# Side-chain swaps in a minibinder against a phosphotyrosine protein phosphatase I domain

Target, from a phosphotyrosine protein phosphatase I domain-containing protein: MNILFVCRGNIGRSVMAEYLFNTLTEGKYAVQSAGTKLSGPEQPLRELSLAESVILCMKEEGLDVSEHKRTQLRPEMVEHADKIIVMAEPETIPRYLSQSNKMTYWNVPDVGVSPTLEGDRNIRDQIKSLVQDLVKMNSL

Starting binder, 92 residues: SPEYLADFEDPEELEEILRRIVRVLERSPIESEIKREIIEKIKRILRGEEPPDEIEEALVQIAKLLDKLGMDDNPELNELKEELFKILRRNI

Folding the sequences together gives this model.
């Protein structure tokens, strides 16, 4: 089973979901993440000042996301996925994804106003709960 | 319409924030290298002189320089810094 997590920028929400899912399932399933509309080039999070608090809050879970390469969503990723979880704002979702019968939407808000570690912790914890439910519900 | 900012969620709002930061800094009687650097970085972006792949990082550096400059008794500048962070975080 190949699962794809999608948010807007592929720095926060979808990266958190990917890494939490992968560790909870002990790497048994193919999992990826991507963003619907990146605000800069595809590169590792360790090179993005915008990712600093996400990296720190994920370290609190024992997870190192610093080498994750933020990735622009492409049609072939949708074609190859078995299940797609979308957390991106609806207006950023491309037609090839919004028309897919594989899509499930998670209403997880952005990381908030100030780039605070507390804000990122709150989103992480919400996503962790959703990932736990996803794994339980699908007997993974 | 600020095409150089099109990849950001609120490109018109972001452009206005940048222009307001420049106006506030230019009215300040205080001279500093940090102030001049912020103004120059913003003006490069507004003139379309910043390479497209470097705009995101340049904006984050402007926000960090605003932090380093300090907020004296200028509540407008502090508000503009917070608005800039808000917009940058919306793209995560």
């Amino acid at each position: 089973m190949n699962i794809l997590f999608v948010c807007r920028g592929n720095i926060g929400r979808s990266v958190m979901a990917e890494y939490l899912f992968n560790t909870l399932t002990e790497g048994k399933y193919a999992v990826q993440s991507a963003g619907t509309k990146l605000s800069g080039p595809e590169q590792p999070l360790r090179e993005l000042s915008l990712a600093e608090s996400v990296i720190l809050c994920m370290k609190e879970e024992g997870l190192d996301v610093s080498e994750h390469k933020r990735t622009q969503l492409r049609p072939e990723m949708v074609e190859h996925a078995d299940k797609i979880i979308v957390m991106a704002e609806p207006e950023t979702i491309p037609r090839y994804l919004s028309q897919s019968n594989k899509m499930t939407y998670w209403n997880v808000p952005d990381v908030g106003v100030s780039p605070t570690l507390e804000g990122d912790r709150n989103i992480r914890d919400q996503i962790k709960s959703l990932v736990q439910d996803l794994v339980k519900m699908n007997s993974l | 319409s600020p095409e150089y900012l099109a990849d950001f969620e609120d490109p018109e709002e972001l452009e206005e924030i940048l222009r307001r930061i420049v106006r506030v800094l230019e009215r300040s009687p205080i001279e500093s290298e940090i102030k001049r650097e912020i103004i120059e970085k913003i003006k490069r972006i507004l003139r379309g002189e910043e390479p497209p792949d470097e705009i995101e990082e340049a904006l984050v550096q402007i926000a960090k320089l605003l932090d380093k400059l300090g907020m004296d008794d200028n509540p407008e500048l502090n508000e503009l810094k917070e608005e800039l962070f808000k917009i940058l975080r919306r793209n995560i």

At the starting site, binder helix 3 lies against target S39, S49, L50 and R70. Helix 4 meets the target's V113–P115 loop and D120, while the binder's last residue reaches target N10 and I11. All structures and binding outcomes here are computed, not measured.

Each candidate makes one or more swaps in the template, the best binder so far.

## 1. A6→W

Binder A6, in a loop, grazes target K37. With tryptophan, the modelled interface deteriorates. W6 makes no closer contact, and binder I92 loses its backbone hydrogen bond to target N10, though these contacts do not clearly explain the decline.

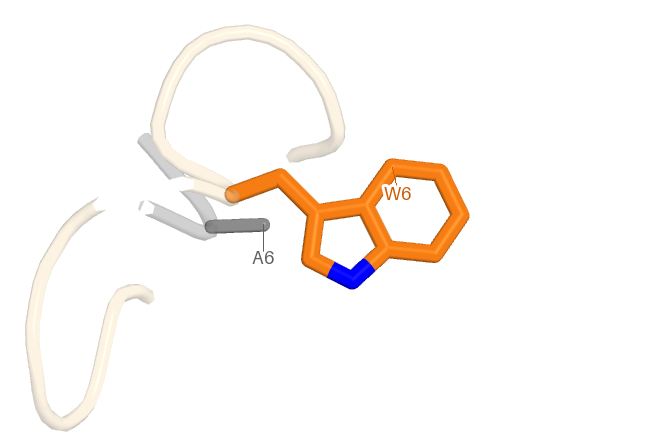
A6→W, with the old side chain gray and the new one orange; target residues, blue in other close-ups, are too distant to appear. Dashes in these pictures mark polar contacts in a single prediction; the text goes by what most predictions agree on, which may be fewer bonds.

## 2. V60→A

Binder V60, in helix 3, rests against target S49 and L50. The modelled interface improves, and this candidate becomes the template. A60 retains the L50 contact, binder L88 now reaches that leucine too, and the backbone of binder D7 hydrogen-bonds to target R8. A smaller side chain may let the helices settle closer to the target.

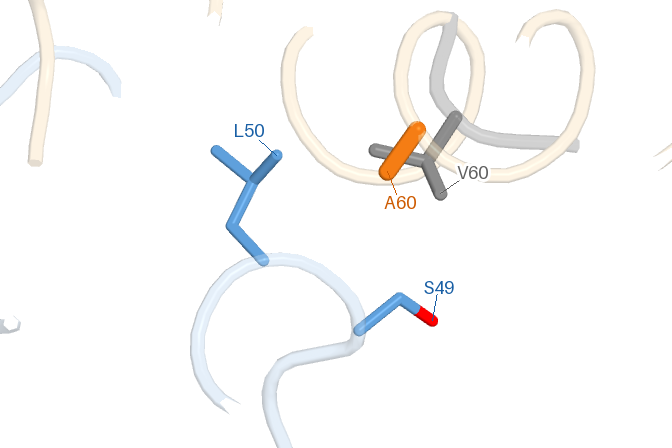
V60→A beside target S49 and L50.

## 3. A6→Y/E56→Y/R89→N/N91→Q

Binder A6 skims target K37, while E56 in helix 3 engages target S39, G40, L50 and R70. In helix 4, R89 forms a salt bridge with target D120, and N91 contacts target R8 and S39.

The modelled interface deteriorates sharply, and the binder cannot be placed reliably. Removing the charges that pair with target R70 and D120 is a plausible cause, but the swaps are not separated.

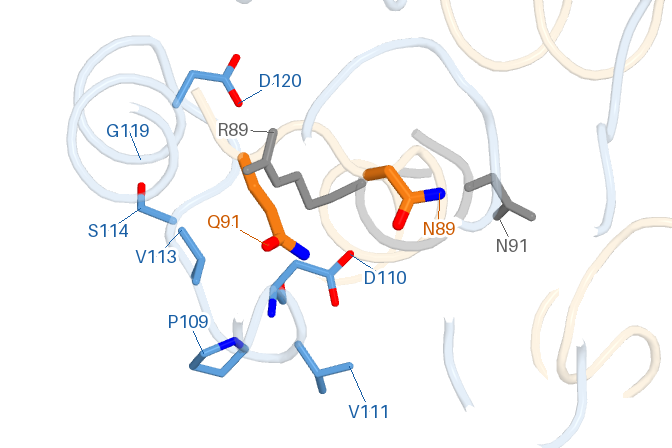
R89→N/N91→Q overlaid on the template's pose, near target D110, V113, S114 and D120.

## 4. F85→L

Binder F85, in helix 4, lies against target P115. Leucine leaves the modelled interface essentially unchanged, so the template stands. L85 only brushes P115, and binder I92 loses its backbone bond to target N10, suggesting that neither contact is decisive here.

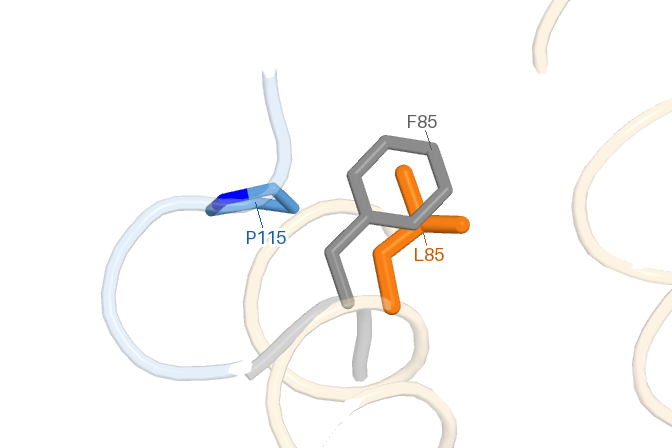
F85→L next to target P115.

## 5. N91→Q

Binder N91, at the end of helix 4, hydrogen-bonds to target R8 and touches target S39. Glutamine improves the modelled interface and is carried forward. Q91 gives up the R8 bond but hydrogen-bonds to target S39 and, through its backbone, to target R70; binder L88 loses contact with target L50. The longer amide probably suits the spacing of these polar partners.

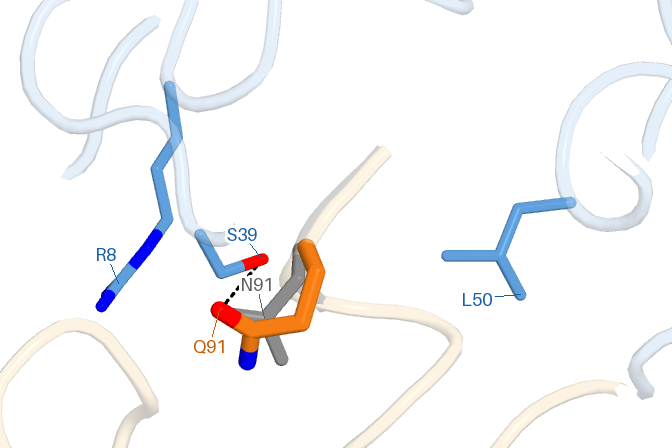
N91→Q with target R8, S39 and L50.

## 6. D7→E/V22→A/K64→F/F85→W

Binder loop residue D7 contacts target R8 and S39, whereas V22 in helix 1 has no stable target partner. K64 in helix 3 forms a salt bridge with target E52, and F85 touches target P115.

The modelled interface improves, and all four swaps enter the template. W85 spans target L50, V113, S114 and P115, and F64 trades the salt bridge for contact with target S49 and P115. E7 keeps only target S39, while A22 stays off the interface. Binder D67 gains a hydrogen bond to target S114, and binder K86 and R89 reach target G112, although some polar contacts elsewhere disappear. Broader aromatic packing may explain the gain, but no single swap can be credited.

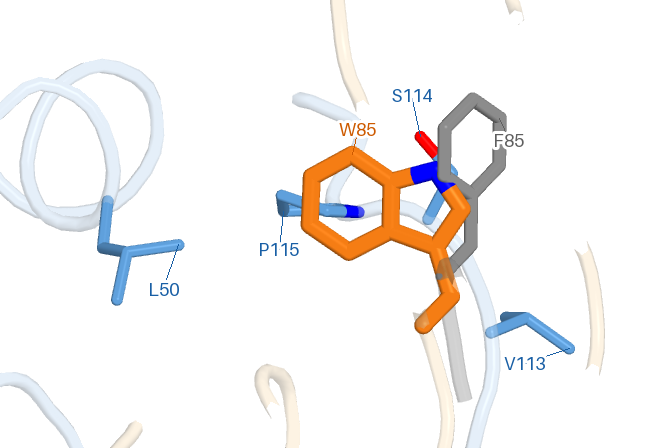
F85→W among target L50, V113, S114 and P115.

## 7. W85→K

Binder W85 bridges target L50 and the V113–P115 loop. With lysine, the modelled interface deteriorates severely, and no dependable binding arrangement emerges. A flexible, charged chain is probably a poor substitute for a ring on this largely nonpolar patch.

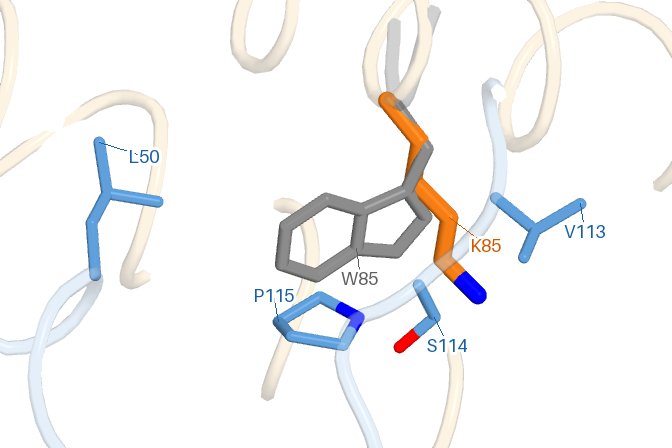
W85→K overlaid on the template's pose, with target L50, V113, S114 and P115.

## 8. E56→G

Binder E56 forms a salt bridge with target R70, hydrogen-bonds to target S39 and the G40 backbone, and touches target L50. The modelled interface deteriorates greatly. G56 holds no lasting target contact, and new bonds from binder R89 and R90 do not compensate. The carboxylate appears to be an anchor, and glycine may also loosen helix 3.

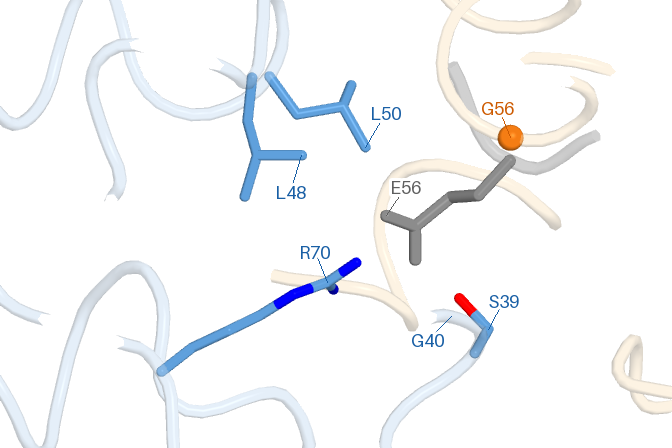
E56→G with target S39, G40, L48, L50 and R70.

## 9. F8→L

Binder F8, in a loop, leans on target S39. The modelled interface holds about level, and the swap is not retained. L8 keeps that contact, so the ring seems dispensable. Binder Y4 gains packing against target S39–P41, perhaps offsetting losses such as the salt bridge from binder E9 to target R8.

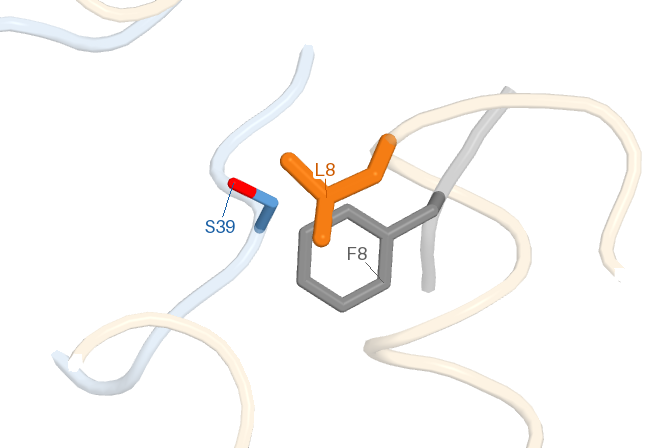
F8→L beside target S39.

## 10. A58→V

Binder A58, in helix 3, makes no persistent contact with the target. Valine has little effect on the modelled interface, and the template keeps alanine. V58 also lacks a target partner, which likely explains the indifference.

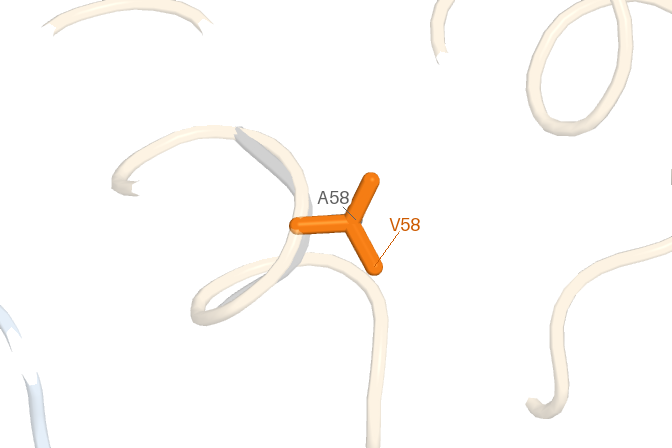
A58→V, with no target residue near enough to draw.

## 11. D53→S/R89→F/R90→E/I92→V

Binder loop residue D53 grazes target P41, and R89 lies along target D110–G112 and P115 while pairing with target D120. R90 in helix 4 contacts target R8 and R13. Terminal I92 touches target I11, L50 and P115, with backbone hydrogen bonds to target G12 and R13.

Together, the swaps make the modelled interface deteriorate steeply, leaving the binder's position uncertain. Disruption of the closely engaged C-terminus is a likely cause, though individual effects are unknown.

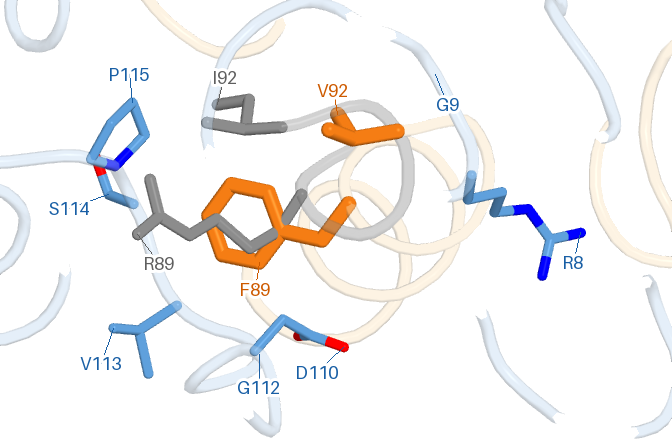
R89→F/I92→V overlaid on the template's pose, near target R8, G9, D110 and G112–P115.

## 12. E82→V

Binder E82, in helix 4, has only glancing contact with target G112. The modelled interface is much the same, so E82 stays. V82 is equally peripheral, suggesting that the charge matters little here.

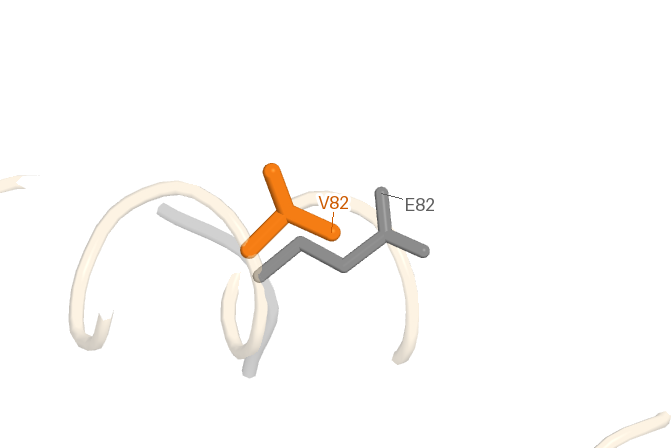
E82→V, with no target residue within drawing range.

## 13. R90→W

Binder R90 sits against target R8 despite their shared positive charge, and its backbone hydrogen-bonds to target R13. The modelled interface deteriorates drastically, with no trustworthy placement of the binder. Tryptophan removes the charge repulsion but may be too bulky for the space between the target's loops.

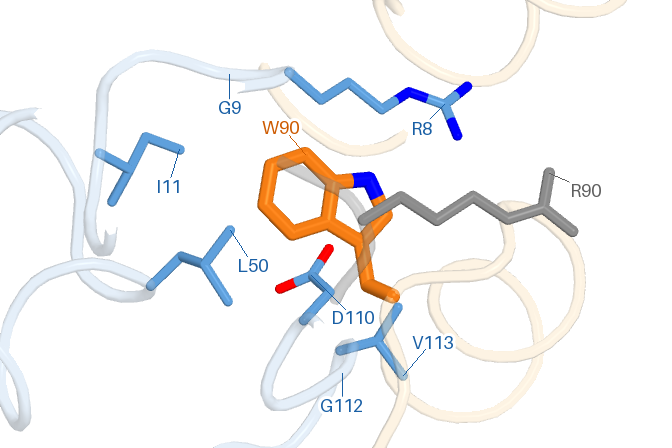
R90→W near target R8, G9, I11, L50 and D110.

## 14. E9→D/F64→L/R90→M/Q91→F

Binder loop residue E9 pairs with target R8 and lies near like-charged target E91. F64 touches target S49 and P115, and R90 contacts target R8 and R13. Binder Q91 hydrogen-bonds to target K37, S39 and R70.

Here the modelled interface deteriorates. D9 forms salt bridges with target R8 and K37, and M90 stays against target R8, but L64 loses target P115. F91 touches target S39 and L50 without any of glutamine's hydrogen bonds. Those losses may outweigh the gains, although no swap is tested alone.

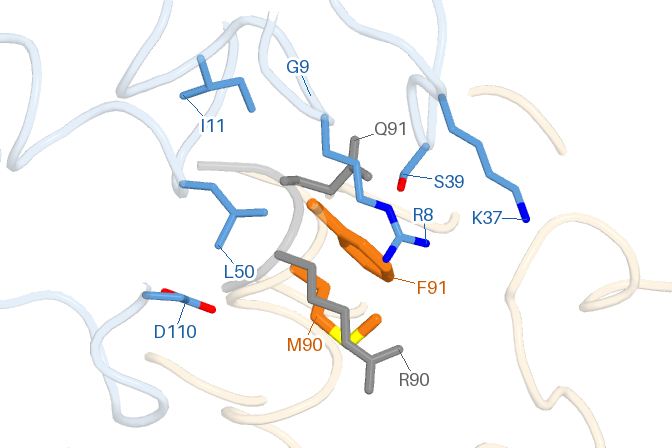
Q91→F/R90→M with target R8, G9, K37, S39 and L50.

## 15. K86→Q

Binder K86, in helix 4, rests on target G112. No appreciable change in the modelled interface follows, and the template is kept. Q86 makes the same contact, which apparently needs no positive charge.

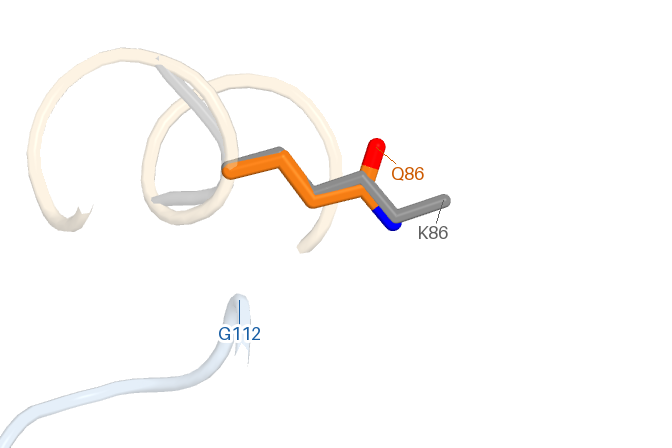
K86→Q beside target G112.

## 16. D53→F/A60→I/D67→Y/R89→Y

Binder D53 brushes target P41, A60 touches target L50, and D67 in helix 3 hydrogen-bonds to target S114. R89 follows the target's D110–P115 loop and pairs with target D120.

The modelled interface deteriorates heavily, and the binder finds no well-defined position. Crowding at position 60 and loss of the polar contacts at 67 and 89 could each contribute.

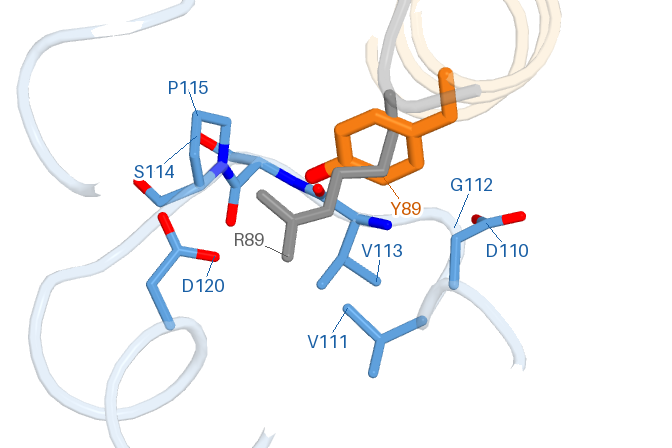
R89→Y overlaid on the template's pose, with target D110–P115 and D120.

## Final design and interface preferences

Candidate 6 is the best overall. It carries D7→E/V22→A/V60→A/K64→F/F85→W/N91→Q, and its confidently modelled interface improves greatly on the starting one.

Final binder: SPEYLAEFEDPEELEEILRRIARVLERSPIESEIKREIIEKIKRILRGEEPPDEIEEALAQIAFLLDKLGMDDNPELNELKEELWKILRRQI

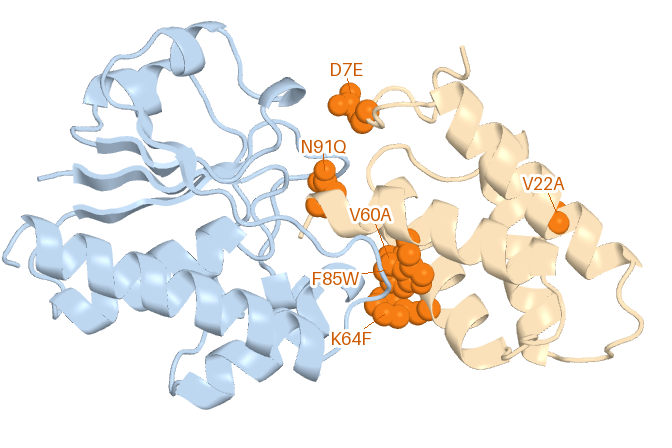
The whole final complex, with the target pale blue, the binder pale orange and side chains that differ from the start as orange spheres.

The predictions favor polar anchors around target S39 and R70: glutamate at binder position 56 and glutamine at 91. Over target L50 and P115, they favor a small residue at 60 and aromatic rings at 64 and 85, although those rings arrived together with other swaps. At the C-terminus they favor keeping binder R90 and, on the weaker evidence of combined swaps, R89 for its salt bridge to target D120 and I92 for its nonpolar packing.

Binder positions 8, 58, 82 and 86 tolerate the replacements tried without gaining from them. The predictions argue most directly against glycine at 56, lysine at 85 and tryptophan at 90, and less strongly against tryptophan at 6.